# Tuning an antibody against a DUF1330 protein

The target is a DUF1330 domain-containing protein from Gammaproteobacteria, and the sequence used here may be just one domain of it. The binding site follows a helical stretch from Leu14 to Phe31 and continues into a loop carrying Lys34, Tyr35 and Ile38. Strand residues such as Lys53 and Val55 lie on one flank, with Pro60, Lys67 and Glu73 on the other.

Target sequence: MKALMIIQASITDLEKFKAYSAKAPSVVQQFGGKYVCIRTESEQLEGDNDSRKIVISEWPSMDAARKFWHSHEYQEIKKLRKDAATINVYLVEKN

The binder is an antibody Fv, made of heavy-chain (HC) and light-chain (LC) variable domains.

Starting design: VH: QVQLVQSGAEVKKPGSSVKVSCKASGYTSTGRATHWVRQAPGQGLEWIGYIVLFVKHVEYNQNFKDKATITADESTNTAYMELSSLRSEDTAFYFCARLSSPSDYWGQGTTVTVSS VL: DIQLTQSPSSLSASVGDRVTMSCKSSQSIRMFFFLIDWLAWYQQKPGKAPKLLIYWADELQSGVPSRFSGSGSGTDFTLTISSLQPEDIATYYCHQDFNTLTFGGGTKLEIK

A model of the two together, with the target as the first chain:
Amino acid sequence: MKALMIIQASITDLEKFKAYSAKAPSVVQQFGGKYVCIRTESEQLEGDNDSRKIVISEWPSMDAARKFWHSHEYQEIKKLRKDAATINVYLVEKN
Amino acid sequence: QVQLVQSGAEVKKPGSSVKVSCKASGYTSTGRATHWVRQAPGQGLEWIGYIVLFVKHVEYNQNFKDKATITADESTNTAYMELSSLRSEDTAFYFCARLSSPSDYWGQGTTVTVSS
Amino acid sequence: DIQLTQSPSSLSASVGDRVTMSCKSSQSIRMFFFLIDWLAWYQQKPGKAPKLLIYWADELQSGVPSRFSGSGSGTDFTLTISSLQPEDIATYYCHQDFNTLTFGGGTKLEIK
């Protein structure tokens, strides 16, 4: 069963976030992730105003996504975005 | 710090198969995606596919899905690519690579020659 | 999926010349969330593995001479050699790894 990692984020410090941006996509790919929604802006159709960007990656399994998330490699680069963005991340199994 | 060492040159007859190995050394490189790329004589680089050893996930270029089989042995940190039903147009250099800009590592290449 | 088209397929220039070559992508390779274009430039000399020159469209790899530079965004990218040197004889490939790996057809550079 494939998995989806869904990110809702607002970048609060663009210069600091660039350091994270330079590394994160490569680590995602190294662990088997694919970005399925990242190239265009999302459009909010309903609900309380939410300007956060949406990024979705697809993973071969829930286990693959967890291994990526908890990897030394990702946890080191995750520090680069500390105080640079407000981020919610969800992991869900795809049907 | 990561080194990719490929198996040696192969001379094969049409219709046979060949299996090329790519062994990674380097303390922290287990689980990384390993790509296979070929280059026919005088031609450009052509991506074949990759395997992520850590989760045993394989992706293929559509043009190679019936030609190549990519596997791995995680315990030896070795990726393999088997080419089946060899034809003369499969004569090429075959590279393995672990690509994580700016940290890109390439194997030395393996020549596969298909001739009668 | 994504196709990369390089032009010209070959070019010839003199030592000291400014050289440019083009890579065009069939669709945008810019990731809006990350604000980067995932395009790399490789140099390959005969019988050797490709060598990374430029990553993320315009970042110079460590140890690569500063005469090399990359520019462009979205779908249109350029590699420039500001003053061609004899050791720059090679074939140059653009490359993207957005979900899959794609290589351009290459630009063969010769010195006259």
């Amino acid at each position: 069963m494939k998995a989806l990692m869904i990110i809702q984020a607002s970048i609060t410090d663009l210069e600091k976030f660039k350091a994270y941006s330079a590394k994160a996509p490569s680590v995602v790919q190294q662990f088997g992730g694919k970005y399925v929604c990242i190239r265009t802006e999302s459009e909010q159709l309903e609900g309380d105003n939410d300007s956060r960007k949406i990024v979705i990656s697809e993973w071969p399994s829930m286990d693959a996504a967890r291994k990526f998330w908890h990897s030394h490699e990702y946890q080191e680069i995750k520090k680069l975005r500390k105080d640079a963005a407000t981020i919610n991340v969800y992991l869900v199994e795809k049907n | 710090q990561v080194q990719l060492v490929q198996s040696g040159a192969e001379v094969k007859k049409p219709g046979s198969s060949v299996k090329v190995s790519c062994k990674a050394s380097g303390y922290t490189s287990t689980g990384r995606a390993t790509h296979w790329v070929r280059q026919a004589p005088g031609q450009g680089l052509e991506w074949i596919g990759y395997i992520v050893l850590f989760v045993k996930h394989v992706e293929y270029n559509q043009n190679f899905k019936d030609k190549a089989t990519i596997t791995a042995d995680e315990s030896t940190n070795t990726a393999y690519m088997e080419l089946s039903s060899l034809r003369s147009e499969d004569t090429a250099f075959y590279f393995c690579a672990r690509l994580s800009s700016p940290s890109d590592y390439w194997g030395q290449g393996t020549t596969v020659t298909v001739s009668s | 999926d994504i196709q990369l088209t390089q032009s010209p397929s070959s070019l010839s220039a003199s030592v000291g010349d400014r050289v440019t070559m083009s890579c065009k992508s069939s669709q945008s390779i810019r990731m809006f969330f990350f604000l980067i274009d995932w395009l790399a430039w490789y140099q390959q000399k005969p019988g050797k593995a490709p060598k990374l020159l430029i990553y993320w469209a315009d970042e110079l790899q460590s140890g690569v001479p500063s005469r090399f530079s990359g520019s462009g965004s979205g779908t249109d990218f350029t590699l420039t050699i500001s003053s061609l040197q004899p050791e720059d004889i090679a074939t140059y490939y653009c490359h993207q790894d957005f979900n899959t790996l794609t290589f351009g057809g290459g630009t063969k550079l010769e010195i006259k």

Numbering runs sequentially along each chain, and residues without an HC or LC label belong to the target. Every structure and binding change here is computed, and none is confirmed by measurement. Each trial mutates the current lead, the best design so far.

## Trial 1: HC Phe54→Trp

HC Phe54, in CDR-H2, rests against Phe31 and Lys67. Swapping it for tryptophan makes predicted binding no different, so the starting design stays. The larger ring meets the same partners, which suggests that its extra surface finds little to do.

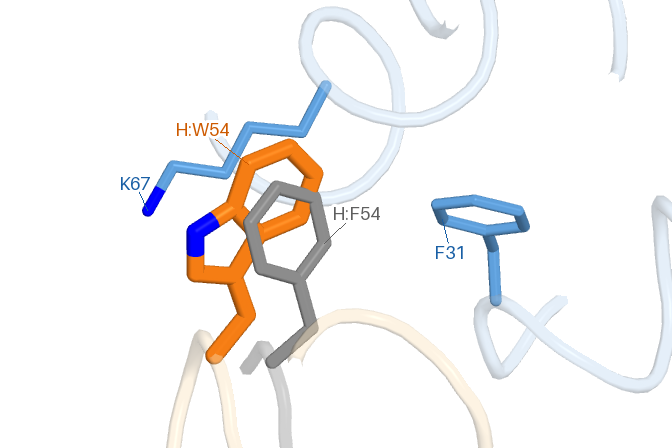
HC Phe54→Trp beside Phe31 and Lys67, with the old side chain in gray, the new one in orange and target residues in blue. These views use one predicted model apiece and draw its polar contacts as dashes; the description keeps to bonds found in a majority of the models.

## Trial 2: HC Ala33→Leu

HC Ala33, in CDR-H1, sits against Gln30, and their backbones share a hydrogen bond. Leucine is expected to improve binding, and this design becomes the current lead.

The backbone bond is absent from the new model, but the packing remains. Leucine probably covers more of the glutamine's side chain than alanine's methyl group can.

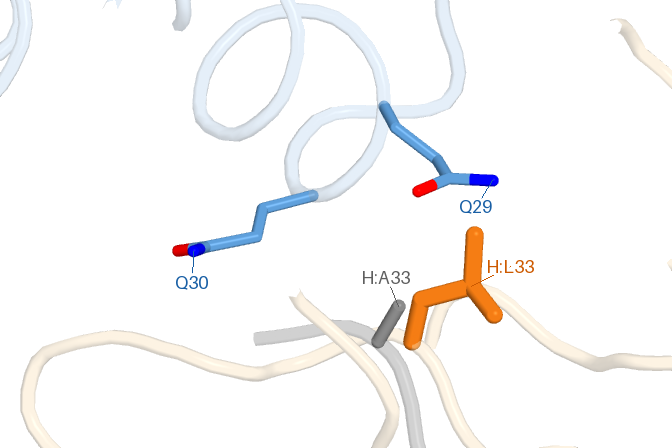
HC Ala33→Leu with Gln29 and Gln30.

## Trial 3: LC Met31→Glu + LC Phe98→Leu

LC Met31, in CDR-L1, lies against Pro25 and Ile38, while LC Phe98, in CDR-L3, meets Ile38 and Arg39. Incorporating both mutations is predicted to reduce affinity sharply, and they are dropped.

The glutamate keeps only Ile38, the leucine touches Tyr35 and Ile38, and HC Glu59 loses its salt bridge to Lys34. Placing a charge against a hydrophobic patch is a plausible cost, though losing the aromatic ring may matter too.

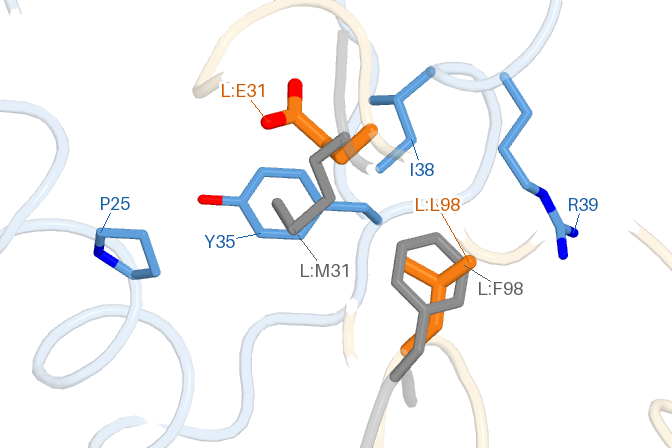
LC Met31→Glu + LC Phe98→Leu with Pro25, Tyr35, Ile38 and Arg39.

## Trial 4: HC Phe54→Leu + LC Phe33→Asn

HC Phe54 contacts Phe31 and Lys67. LC Phe33, in CDR-L1, nestles among Ala9, Phe17, Ile38, Lys53 and Val55. Modelling places the double mutant level with the current lead, which stays.

The leucine retains Phe31, while the asparagine leaves the pocket and hydrogen-bonds to Glu41. HC Leu33 also regains the backbone bond to Gln30. New polar contacts may offset lost packing, but such a large rearrangement is hard to square with so little predicted change.

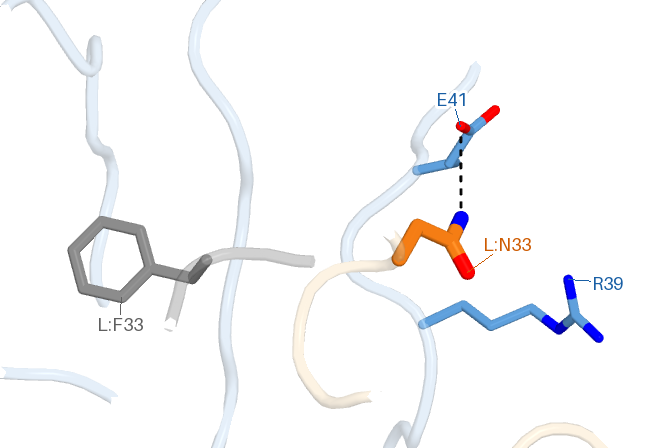
LC Phe33→Asn with Arg39 and Glu41, the old binder overlaid on the new pose.

## Trial 5: HC Arg32→Leu

HC Arg32, in CDR-H1, only grazes Gln30 in the current lead. With leucine in its place, binding holds steady, per the model, and arginine is kept. Leucine is just as loosely engaged. The arginine's salt bridge to Glu73 in the starting model is already absent here, so there is probably little to lose.

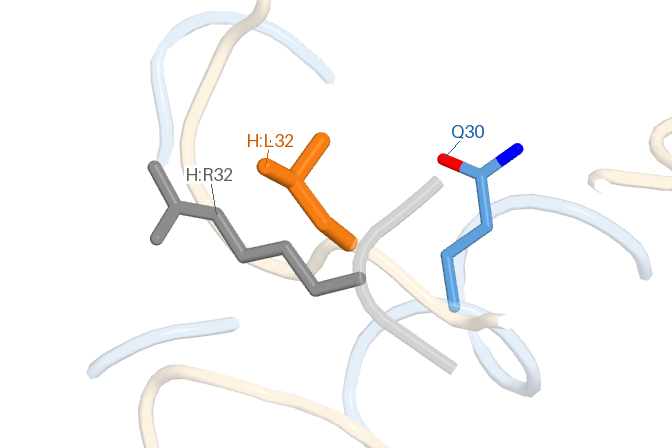
HC Arg32→Leu near Gln30.

## Trial 6: HC Gly31→Gln

HC Gly31, also in CDR-H1, makes only glancing contact with Gln30. Glutamine makes no real difference to predicted binding and is not adopted. It reaches Phe31, but HC Ser101 loses a backbone hydrogen bond to Ser26, so gains and losses may cancel.

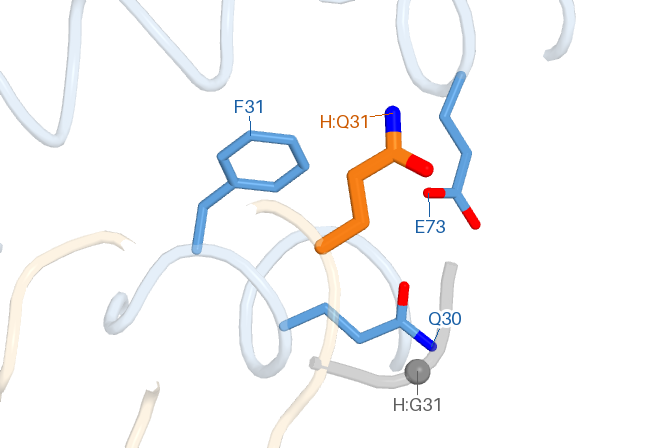
HC Gly31→Gln with Gln30, Phe31 and Glu73, the old binder overlaid on the new pose.

## Trial 7: HC Ser100→Leu + LC Phe33→Val

HC Ser100, in CDR-H3, touches and hydrogen-bonds to Gln30, and LC Phe33 occupies the pocket by Ala9 and Phe17. The pair is expected to leave binding as is, so the current lead stands.

Leucine keeps the packing on Gln30 but has no hydroxyl for the bond. The short valine reaches only Lys53 and Val55. HC Arg32 recovers its salt bridge to Glu73, which may compensate. As in trial 4, the ring of LC Phe33 looks less essential than its snug fit suggests.

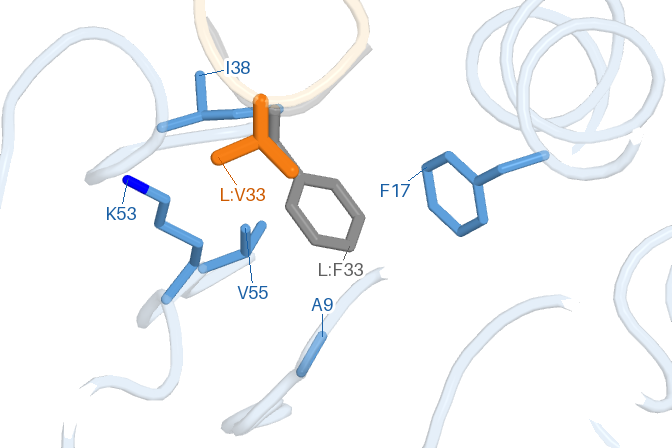
LC Phe33→Val with Ala9, Phe17, Ile38, Lys53 and Val55.

## Trial 8: HC Val52→Glu + LC Ser28→Tyr

HC Val52, in CDR-H2, brushes Gln30, Phe31 and Gly32. LC Ser28, in CDR-L1, has a backbone hydrogen bond to Arg39. Incorporating these mutations is predicted to cut affinity severely, and both are discarded.

The model cannot place this antibody reliably, so there are no new contacts to interpret. Glutamate could be stranded without a charge partner, or tyrosine could crowd its loop, but either explanation is a guess.

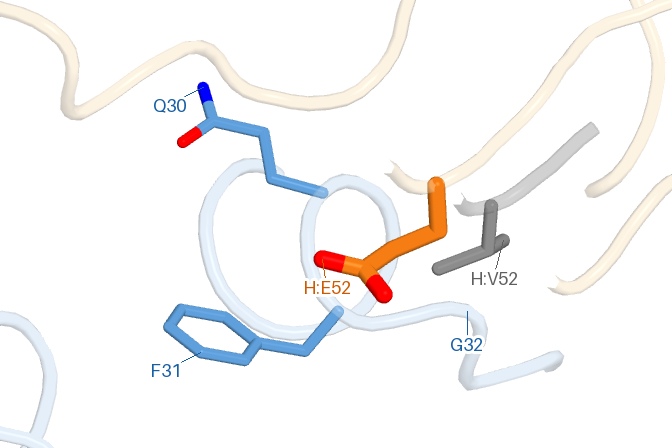
HC Val52→Glu near Gln30, Phe31 and Gly32.

## Trial 9: LC Met31→Ile

LC Met31 lies against Pro25 and Ile38. Modelling puts the isoleucine variant on a par with the current lead, and methionine stays.

Isoleucine contacts Ile38 and Arg39, while LC Phe98 picks up Pro25. Some hydrogen bonds vanish without apparent cost. Another hydrophobic side chain seems acceptable here, which fits, without proving, the idea that charge is the trouble in trial 3.

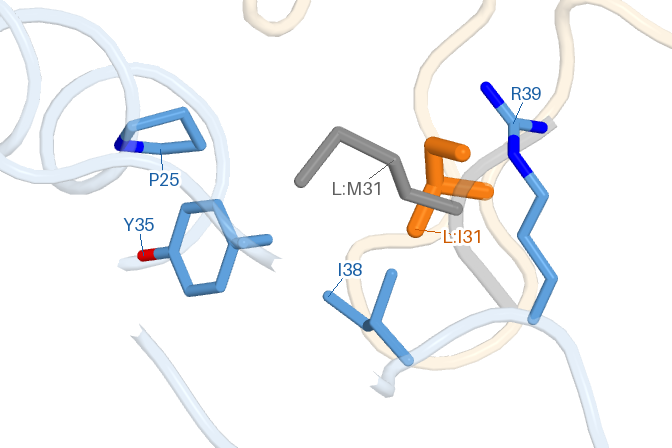
LC Met31→Ile with Pro25, Tyr35, Ile38 and Arg39.

## Trial 10: HC His57→Tyr + LC Phe32→Asp

HC His57, in CDR-H2, leans on Pro60. LC Phe32, in CDR-L1, spreads across Ile38, Arg39, Thr40, Glu41 and Lys53, with a backbone hydrogen bond to Ile38. With both mutated, binding rises, per the model, and the pair joins the current lead.

Tyrosine keeps Pro60 and extends to Lys2, packing and hydrogen-bonding there. Aspartate gives up the old contacts and sits near the like-charged Glu41, which would normally be unfavorable. Elsewhere, HC Phe54 gains Ala64, and HC Ser100 bonds to Ser26 and Gln29. Better heavy-chain seating may outweigh the light-chain losses, but neither mutation can be credited alone.

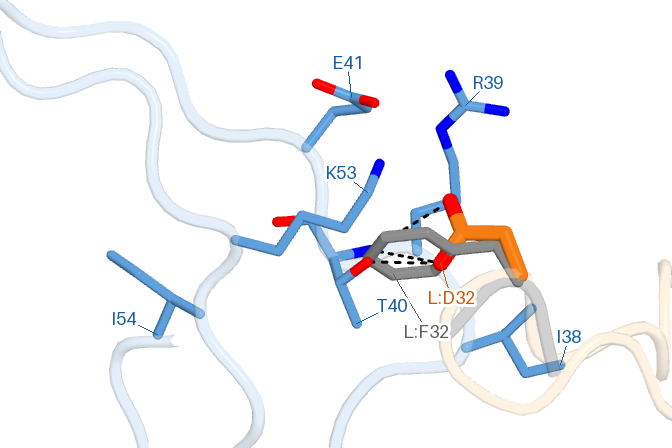
LC Phe32→Asp with Ile38, Arg39, Thr40, Glu41 and Lys53.

## Trial 11: LC Arg30→Val

LC Arg30, in CDR-L1, just skims Ile38. Valine makes predicted binding weaker, so arginine is retained. The valine skims Ile38 too, and the contacts do not explain the drop. Arginine might help through the loop's shape or longer-range electrostatics.

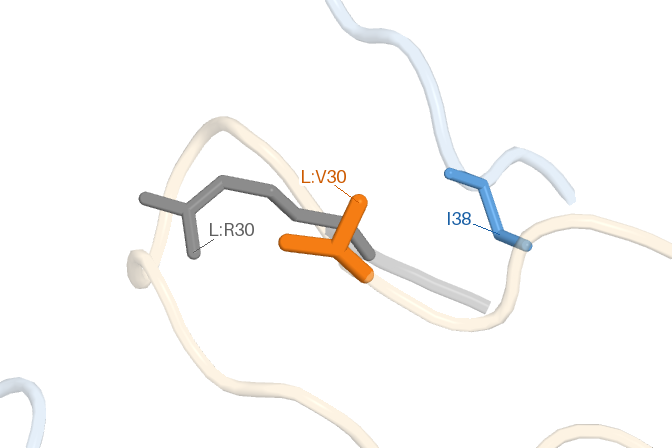
LC Arg30→Val near Ile38.

## Trial 12: LC Asp97→Phe

LC Asp97, in CDR-L3, hydrogen-bonds to Gln29 through its backbone. Phenylalanine is expected to improve binding and is carried forward.

The backbone bond survives, and the ring adds no direct packing. Instead, LC Phe34 gains a hydrogen bond to Ser21 and LC Trp56 gains one to the backbone of Ala22. HC Ser100 trades its bonds to Ser26 and Gln29 for packing on Gln30. The benefit is probably indirect, with an uncharged ring helping neighboring loops settle against the helix.

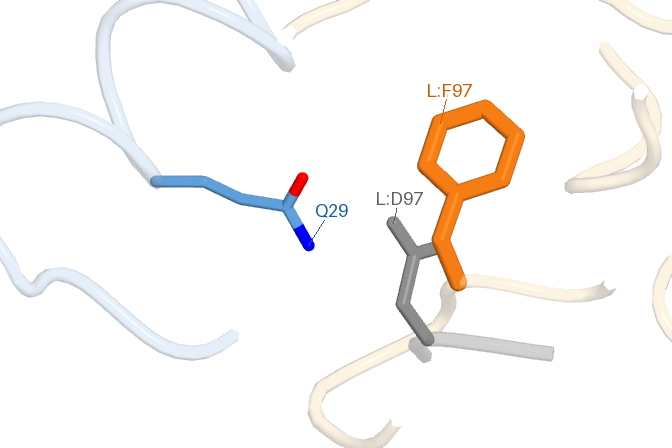
LC Asp97→Phe with Gln29.

## Trial 13: HC Phe54→Leu

HC Phe54 now touches Phe31, Ala64 and Lys67. Incorporating leucine, this time alone, is not predicted to alter affinity, and phenylalanine stays.

Leucine holds Phe31 and Lys67, while HC Val55 takes over Ala64. The Glu73 salt bridge and Gln30 backbone bond disappear with no evident penalty. Together with trial 1, this suggests that hydrophobic side chains of several sizes serve here.

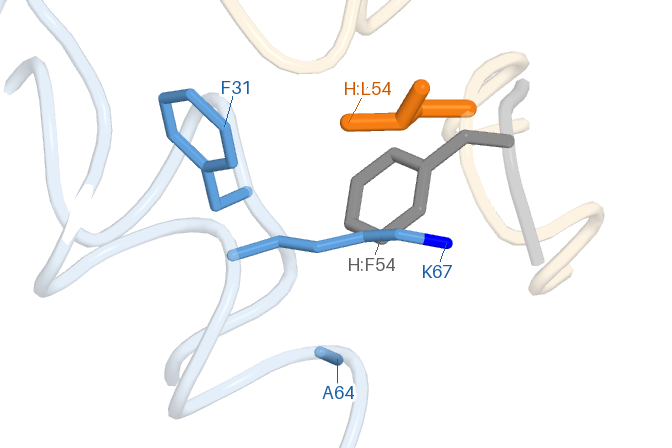
HC Phe54→Leu with Phe31, Ala64 and Lys67.

## Trial 14: HC Leu33→Gly

In the current lead, HC Leu33 both packs against Gln30 and shares a backbone hydrogen bond with it. Modelling places the glycine variant below the current lead, so leucine remains.

Glycine scarcely reaches Gln30, and HC Val52 loses contact with Gly32. Removing the side chain probably leaves a gap and loosens the loop, consistent with leucine's advantage over alanine.

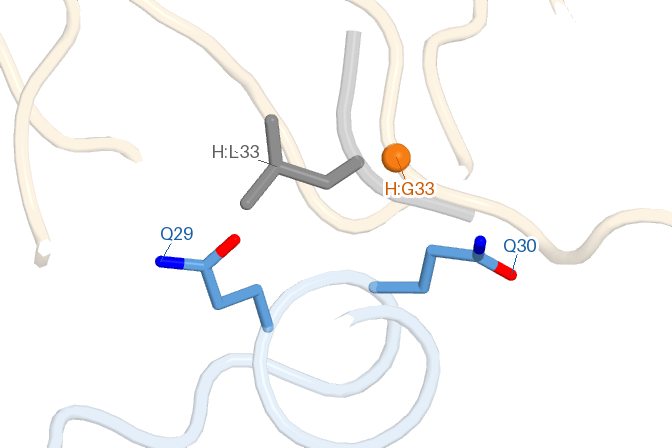
HC Leu33→Gly with Gln29 and Gln30.

## Trial 15: HC Thr30→Arg

HC Thr30, in CDR-H1, lightly brushes Phe31 and Lys67. With arginine there, binding holds steady, per the model, and threonine is kept. The arginine finds no consistent partner, suggesting that this position lies at the rim of the interface.

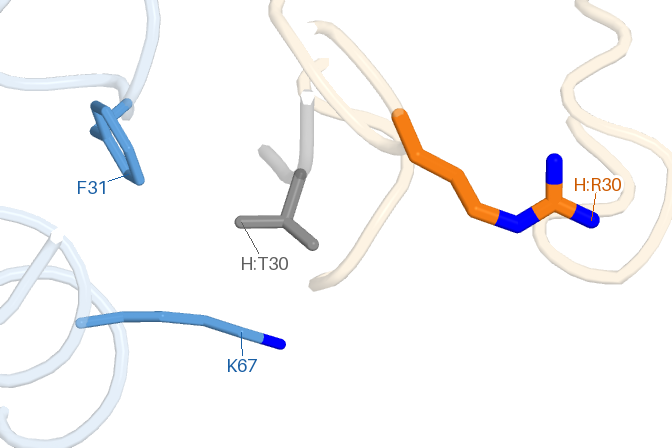
HC Thr30→Arg near Phe31 and Lys67.

## The best design

The best design comes from trial 12 and carries HC Ala33→Leu + HC His57→Tyr + LC Phe32→Asp + LC Asp97→Phe. Its predicted binding is far better than the starting design's, and its interface is modelled with confidence.

Final sequence: VH: QVQLVQSGAEVKKPGSSVKVSCKASGYTSTGRLTHWVRQAPGQGLEWIGYIVLFVKYVEYNQNFKDKATITADESTNTAYMELSSLRSEDTAFYFCARLSSPSDYWGQGTTVTVSS VL: DIQLTQSPSSLSASVGDRVTMSCKSSQSIRMDFFLIDWLAWYQQKPGKAPKLLIYWADELQSGVPSRFSGSGSGTDFTLTISSLQPEDIATYYCHQFFNTLTFGGGTKLEIK

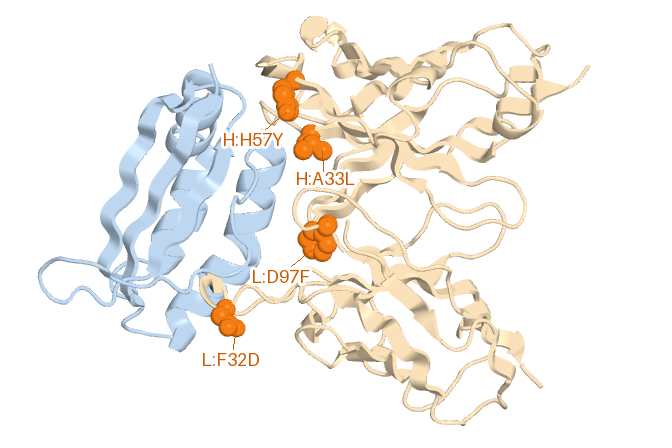
The whole final complex, with the target in pale blue, the binder in pale orange and side chains that differ from the start as orange spheres.

## What this target wants

The predictions favor hydrophobic cover along the helix and adjoining loop. The clearest case is Gln30, where leucine at HC position 33 outperforms both alanine and glycine. LC Met31, LC Phe34, LC Trp38 and LC Phe98 together cover Pro25, Tyr35 and Ile38, while LC Trp56 covers Ala22. Beside Phe31, HC position 54 accepts phenylalanine, tryptophan or leucine. LC Phe33 fills the pocket by Phe17, although smaller residues are tolerated in double mutants.

Polar contacts frame this packing: HC Glu59 pairs with Lys34, LC Asn99 bonds to the backbone of Tyr35, and the backbone of LC Phe97 bonds to Gln29. The models prefer phenylalanine to aspartate at that last position and arginine to valine at LC position 30. They favor HC Tyr57 and LC Asp32 as a pair.

The predictions argue against glycine at HC position 33 and call for caution with glutamate at LC position 31 or HC position 52, though each glutamate is tested only alongside another mutation. They show little to gain from the substitutions tried at HC positions 30 to 32.